# Changes to a minibinder against a GIY-YIG domain-containing protein

The target is a GIY-YIG domain-containing protein from Eubacteriales.

Target sequence: MFDWNRDGKVDPVDIDIWLGYDDDNDNNSPITIDLNGHTFSFVQELEPKRNFWGKIKEFSPQAVLFKKDQKPLHRFGLETFCRFSLNSSRYYGAKGVYALLDETYLLYVGKTDNLAQRINYDYGLISAKDCYLGSPETNCKINSLIRYKYQNGERTFLFFLETDNADVIEQDLVNSLRPPVNLI

Starting binder: MNLRFILIYLLILKREFKRELRKGGSSKRFSNRLSKYYLRFNRKYGKKLKEMAKEFPNDPEMRKLYKKVMKVFRQVRRLYRKARRRRRRR

A model of the two together, with the target as the first chain:
């Protein structure tokens, strides 16, 4: 069983990140970052849904499958999950590279043909099937990381670069910047 | 500690506080969470940032970045105090 407290140690960021933001008098200017020559724009915070008391709502869809079917789970399939989504529909069909940051690290870089699908459903709404051994681990990994960080009072932020060249750019950034969550 | 990531975080906080103050604090729950985020940031980084003033005598680019970080940090602190005063009036 994966445990973010024990197994989720993150090395200090030793990458070059260039600030693209240059207009501190304009509240409506986009916040941008430059990752190895590629400019990303801030999309939003990925805050998990909270209950009436302000606590992160937790979900365990794999618990139903254990009751009916004893398929083995991958290392993130035993986690507790949360729910989150984009506030805007403008990202439906948006192809590109996204970056997940907290307040001190570049955590993860990924690519997508549809940012809204990736965030709202692949990451933001974990299914029981996502938890099975043999399914890709990434959905559960990213969701449970976000749940964990918010339960510890931390925050995560989504940046996006819309591009038709997502495969090349994502590979370049993962190889050059080595974001720690990509390596776990 | 990476000053560029800290600057990004502070810029986001600045915009969040400005939005809440401009709207008249329409969500007390969200305004309270912003205050907690600022206090956590200040507890974790505030003293260290002040101590870093002497660390860049021969690095003008890092000194420029540090000055920008401290400018935005002071702006966020001012916005936090303004938001706190508005909550006290209720």

All structures and outcomes here are computed, not measured, and real binding may differ.

## Trial 1: R15K

Q: Binder R15, in helix 1, hydrogen-bonds to the backbone of target S29 and rests against I31. Would you expect R15K to destabilise the complex?

A: No, predicted stability stays about the same. Lysine only grazes target N27, S29, P30 and I31, and binder R40 and Y45 lose their contacts with target E103 and T104, respectively. These interactions appear dispensable here. The starting binder remains the working design.

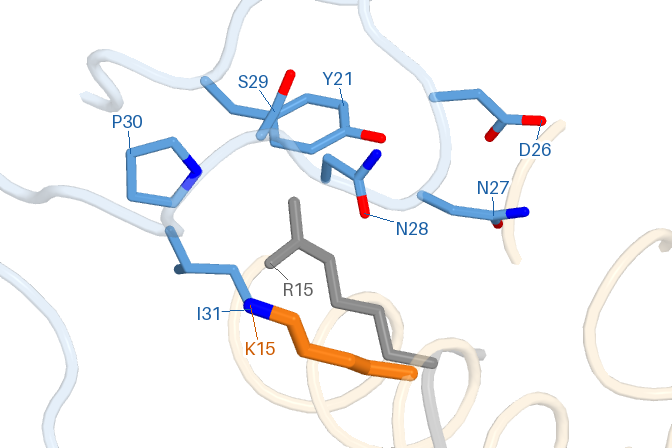
R15K near target N27, S29, P30 and I31, with the old side chain gray, the new one orange and target residues blue. Only one of the repeated predictions is pictured each time, with dashes for its possible hydrogen bonds; the text follows the consensus of the predictions, so the two can differ.

## Trial 2: Y9L

Q: Binder Y9, in helix 1, lies against target E103, R155 and F157. What does Y9L do to binding?

A: It is predicted to impair binding severely. Leucine keeps E103 and F157 but loses R155, and several contacts elsewhere rearrange. A shorter, nonaromatic side chain probably cannot span this patch as tyrosine does. Y9 stays.

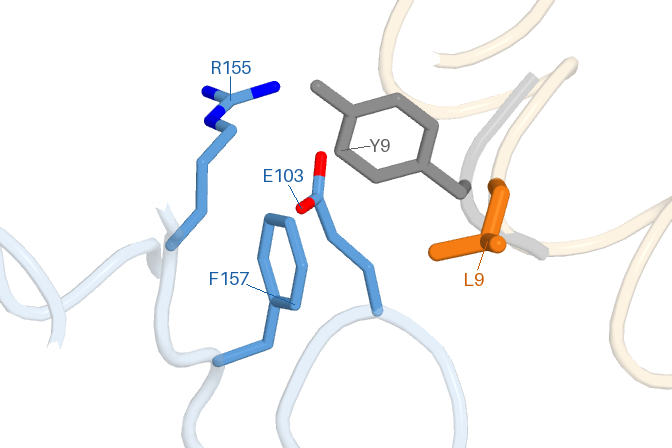
Y9L beside target E103, R155 and F157.

## Trial 3: Y9F and R40K

Q: Binder Y9 touches target E103, R155 and F157, while R40, in helix 2, forms salt bridges with target E103 and E154. How does the variant with Y9F and R40K compare with the working design in affinity?

A: Its predicted affinity falls far short, and neither change is kept. Phenylalanine, like leucine, loses target R155. K40 gives up the salt bridges and hydrogen-bonds to the backbone of target N152. The tyrosine hydroxyl may matter, but this pair cannot separate the two effects.

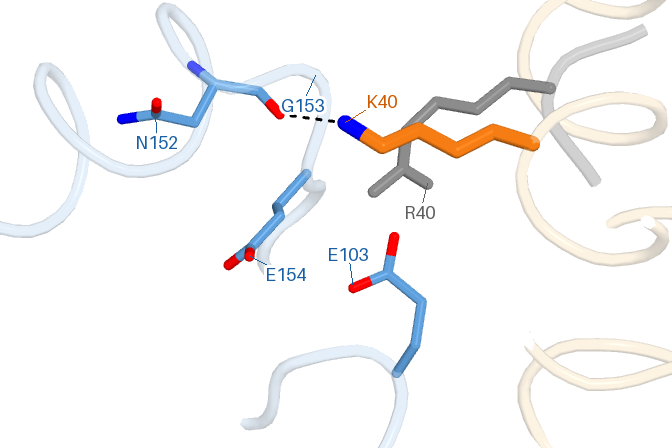
R40K near target E103, N152, G153 and E154.

## Trial 4: R4Y and L13W

Q: In helix 1, binder R4 touches target I17 and hydrogen-bonds to its backbone, while L13 just brushes target R155. Would you expect R4Y with L13W to destabilise the complex?

A: Yes, the complex is likely much less stable. No reliable binding arrangement emerges, so the new contacts are unknown. Either bulky ring could be hard to accommodate, and both changes are dropped.

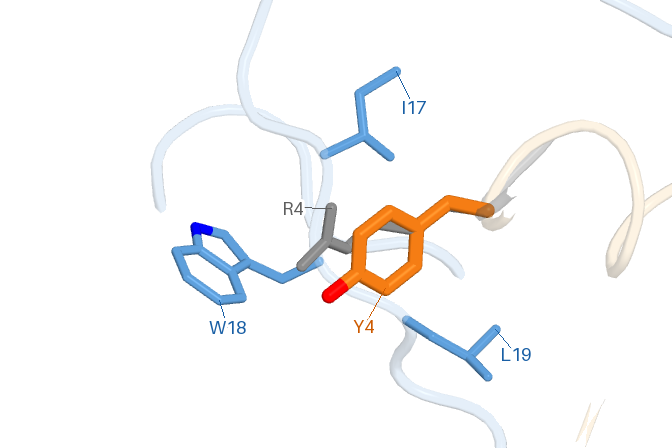
R4Y, with the variant laid onto the earlier design's pose, near target I17, W18 and L19.

## Trial 5: L11Q and F30K

Q: Binder L11, in helix 1, rests against target Y21, while F30, in helix 2, makes no lasting contact with the target. What do L11Q and F30K together do to binding?

A: They enhance predicted binding, and both enter the working design. Q11 lightly touches target I31, and K30 stays clear of the target. The binder repositions: its R4 and F5 leave target I17, which R78 now touches, while F5 gains target I33 and I8 gains I31. Closer packing on these hydrophobic strand residues may explain the gain, though neither change can be credited alone.

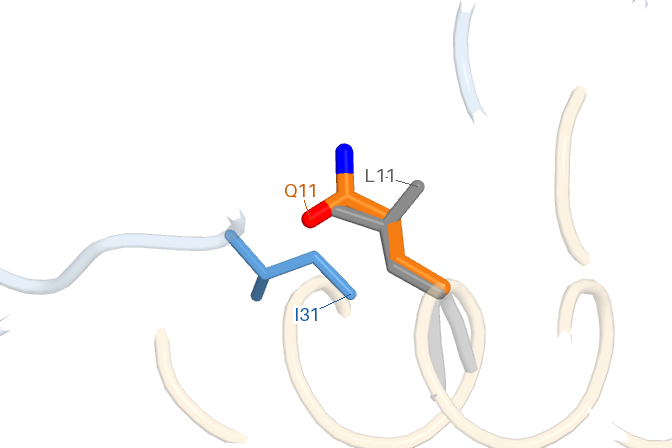
L11Q near target I31, with the old binder laid onto the new pose.

## Trial 6: I8A

Q: Binder I8, in helix 1, contacts target strand residues I31, I33 and F159. How does the I8A variant compare with the working design in affinity?

A: It outperforms the working design in predicted affinity, so I8A is carried forward. Alanine retains only F159, but the binder settles differently and its Q11 now sits against target I31. A small side chain may let the helix fit the strands more comfortably.

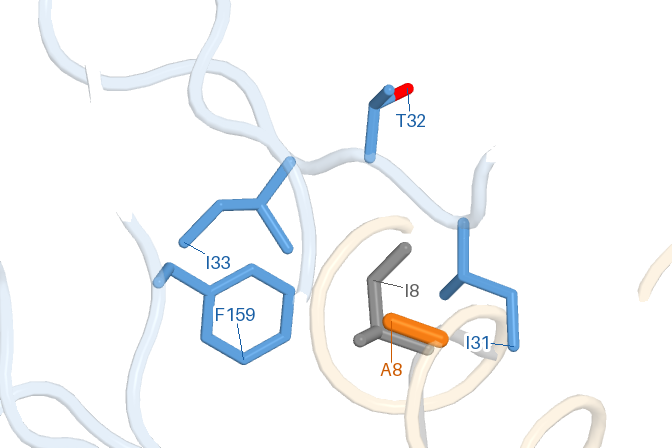
I8A beside target I31, I33 and F159.

## Trial 7: I6L and K82R

Q: Binder I6, in helix 1, touches target T104, while K82, in helix 3, has no regular partner on the target. Would you expect I6L with K82R to destabilise the complex?

A: No, stability is likely about the same. The binder moves, with L6 skimming target E103 and T104 and R82 skimming I17. Both changes preserve side-chain character, which may explain the tolerance. Neither is kept.

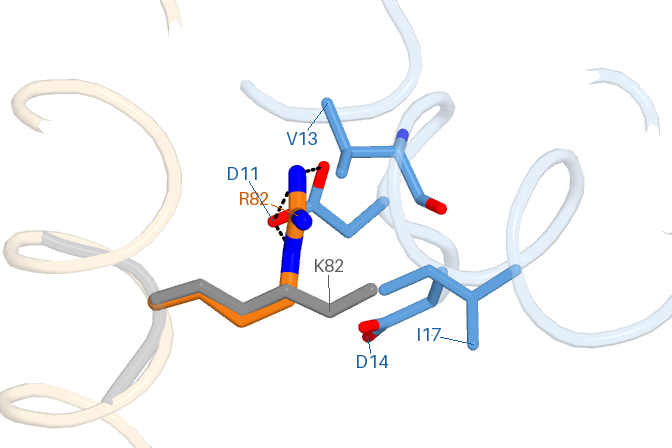
K82R near target D11, V13, D14 and I17, with the old binder laid onto the new pose.

## Trial 8: K82R

Q: Binder K82 makes no consistent contact with the target. What does K82R alone do to binding?

A: It leaves predicted binding essentially unchanged. R82 also finds no partner. Nearby, binder R78 gains a salt bridge with target D11 and contact with V13, without evident benefit. K82 stays.

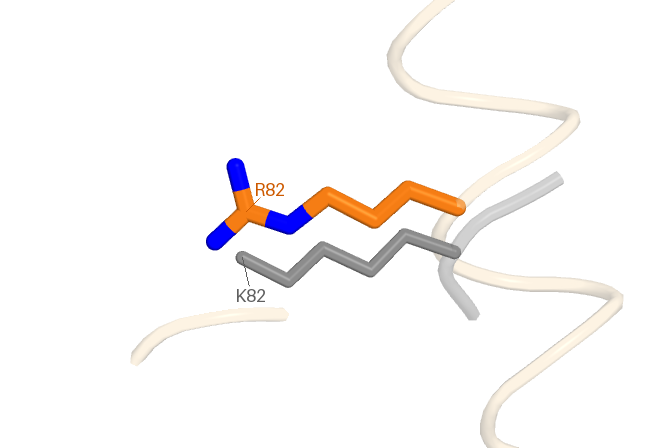
K82R, with no target residue close enough to be drawn.

## Trial 9: A8H

Q: Binder A8 sits against target F159. How does the A8H variant compare with the working design in affinity?

A: It is predicted to fall far short, and the binder finds no dependable placement. Since alanine also beats isoleucine here, space is probably tight, and a polar ring would suit the hydrophobic surroundings poorly. A8 stays.

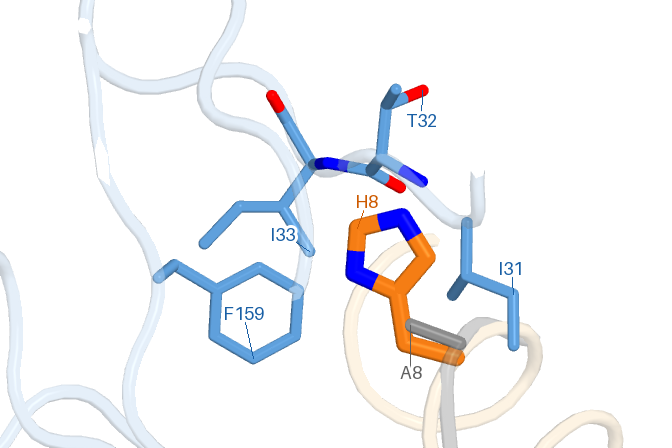
A8H, with the variant laid onto the earlier design's pose, near target I31, I33 and F159.

## Trial 10: R81K

Q: Binder R81, in helix 3, has no persistent contact with the target. Would you expect R81K to destabilise the complex?

A: No, computed stability holds roughly level, although the binder shifts. Lysine keeps the positive charge and likewise has no partner, so there is probably little to gain or lose. The change is not adopted.

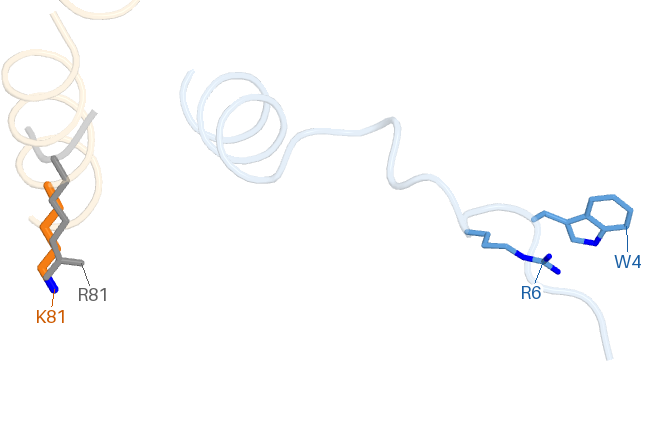
R81K with target W4 and R6.

## Trial 11: F5L and I6E

Q: In helix 1, binder F5 nestles among target I33, L35, L101, T104, Y105 and L106, and I6 touches T104. What do F5L and I6E together do to binding?

A: They sharply impair predicted binding and are discarded. L5 only grazes target I33, L101 and T104, and E6 loses touch with the target. As the binder moves, its Y9 loses target R155 and its R29 loses F52 and G54. Leucine may underfill the hydrophobic patch, or glutamate may be repelled by target E103; the pair cannot distinguish these explanations.

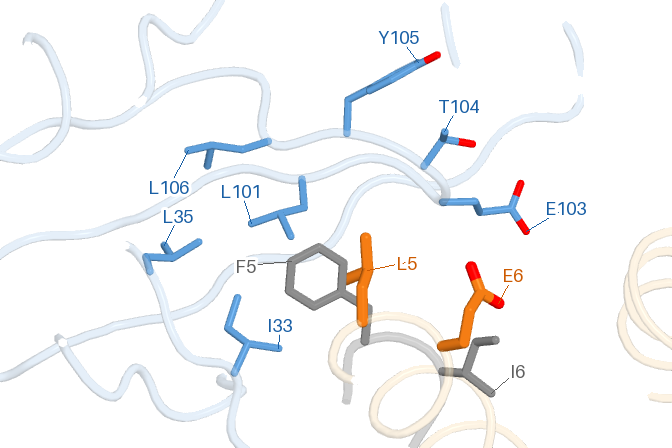
F5L and I6E near target I33, L35, L101, T104, Y105 and L106.

## Trial 12: R15K

Q: Binder R15 now hydrogen-bonds to the backbone of target D26 and S29 and lies against N27 and I31. How does the R15K variant compare with the working design in affinity?

A: It matches the working design closely in predicted affinity. The binder adjusts, and lysine keeps only I31. As in trial 1, the hydrogen bonds to this target loop seem to add little. R15 stays.

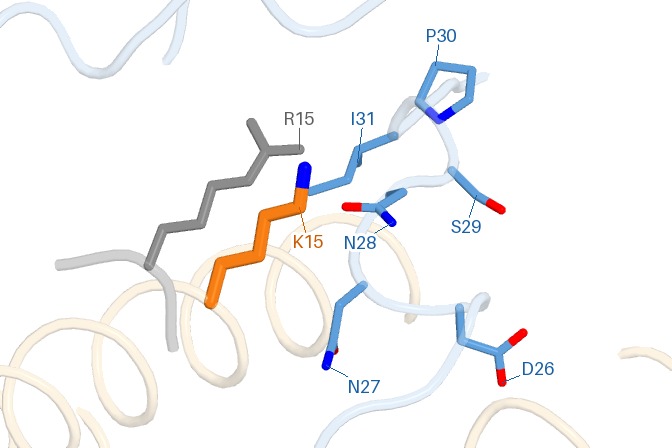
R15K beside target D26, N27, S29 and I31.

## Trial 13: Y45W

Q: Binder Y45, in helix 2, rests against target T104 and hydrogen-bonds to it. Would you expect Y45W to destabilise the complex?

A: No, the modelled complex is about as stable. Tryptophan still touches T104 as the binder shifts, but the hydrogen bond is gone, suggesting that this hydroxyl is not needed. Y45 stays.

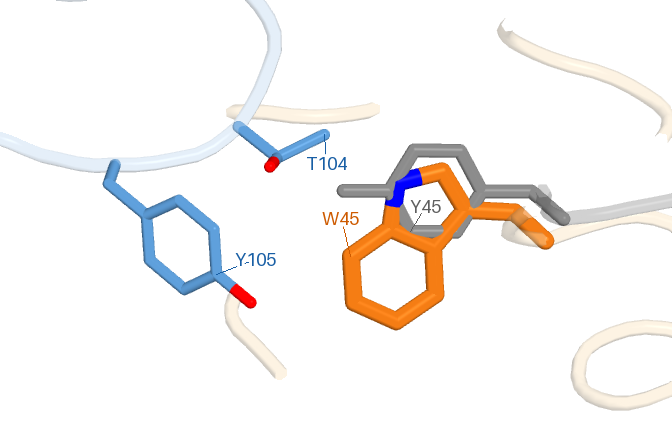
Y45W beside target T104 and Y105.

## Trial 14: K82R and A83L

Q: In helix 3, neither binder K82 nor A83 keeps contact with the target. What do K82R and A83L together do to binding?

A: Predicted binding hardly changes. The binder moves, R82 brushes target V13 and I17, and binder R78 meets V13, while L83 stays out of contact. This end of the helix seems peripheral, and neither change is kept.

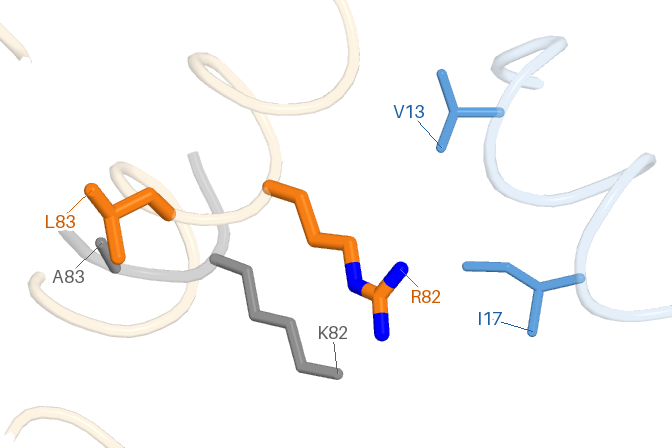
K82R and A83L with target V13 and I17.

## Trial 15: F5Y and R81Q

Q: Binder F5 contacts target I33, L35, L101 and the T104–L106 loop, while R81 has no lasting partner. How does the variant with F5Y and R81Q compare with the working design in affinity?

A: The two are closely matched in predicted affinity. The binder shifts, Y5 keeps all those contacts except I33, and Q81 remains unengaged. Retaining an aromatic ring probably preserves the fit. The working design is unchanged.

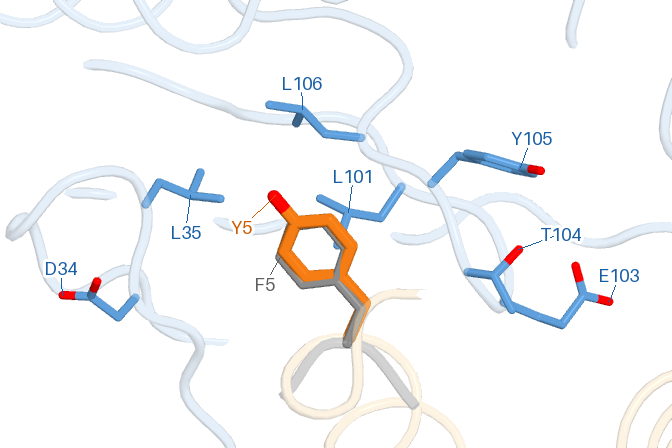
F5Y among target L35, L101, T104, Y105 and L106.

## Trial 16: R29Y and R74N

Q: Binder R29, in helix 2, hydrogen-bonds to the backbone of target F52 and touches W53 and G54, while R74, in helix 3, grazes target D14. Would you expect R29Y with R74N to destabilise the complex?

A: No, stability likely stays about the same. With the binder repositioned, Y29 keeps only W53 and N74 makes no regular contact. The lost interactions may be minor, or aromatic contact with W53 may offset them. Neither change is adopted.

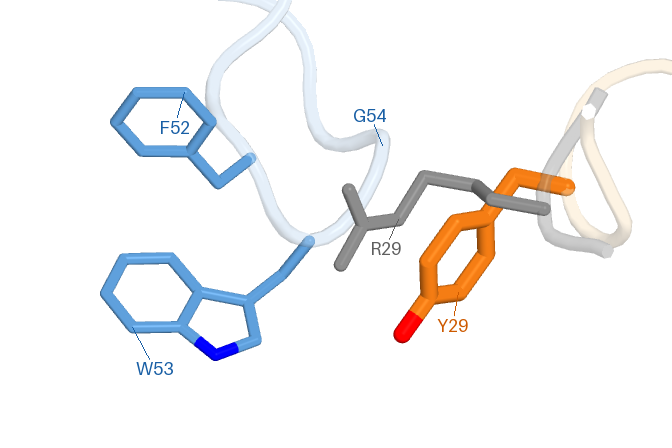
R29Y beside target F52, W53 and G54.

## Trial 17: R40K

Q: Binder R40 forms salt bridges with target E103 and E154. What does R40K alone do to binding?

A: It leaves predicted binding about the same, and R40 stays. The binder shifts, and lysine bridges only to E103, which appears sufficient. This points to Y9F as the likelier cause of the loss in trial 3, although the working design has changed since then.

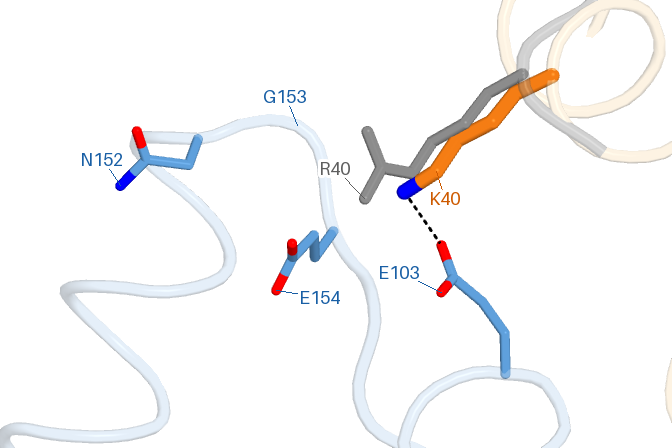
R40K near target E103, N152, G153 and E154.

## The resulting design

The best design carries I8A, L11Q and F30K. It is predicted to bind better than the starting binder, with a confidently modelled interface.

Final binder: MNLRFILAYLQILKREFKRELRKGGSSKRKSNRLSKYYLRFNRKYGKKLKEMAKEFPNDPEMRKLYKKVMKVFRQVRRLYRKARRRRRRR

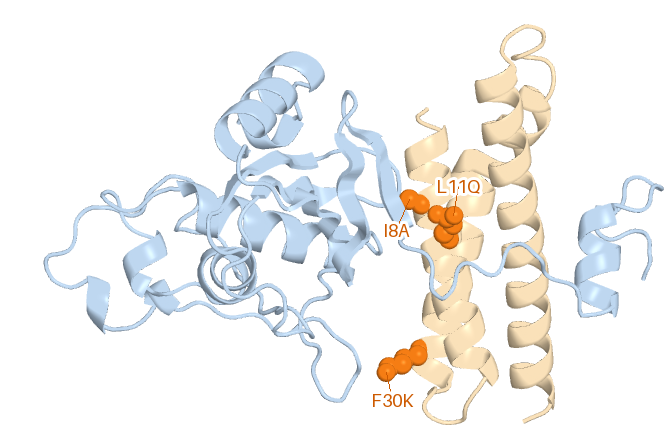
The whole final complex, with the target pale blue, the binder pale orange and the side chains that differ from the start as orange spheres.

## What this target wants from a binder

The predictions favor an interface centred on binder helix 1. They favor an aromatic ring at position 5, against target L35, L101 and the T104–L106 loop, a small side chain at position 8, facing target F159, and tyrosine at position 9, spanning target E103, R155 and F157. Glutamine at 11 and lysine at 30 are favored as a pair. Binder I12 adds hydrophobic contact with target I31, F42 and F157, and binder E16 and R33 form salt bridges with target R155 and E47, respectively, but these positions are untested.

The surrounding positions look more forgiving. Arginine or lysine serves at 15 and 40, tyrosine or tryptophan serves at 45, and the changes tried in helix 3 bring no predicted gain.

The predictions argue against histidine at 8 and leucine at 9, and probably against phenylalanine at 9. They also disfavor F5L with I6E and R4Y with L13W, without showing which member of each pair is responsible.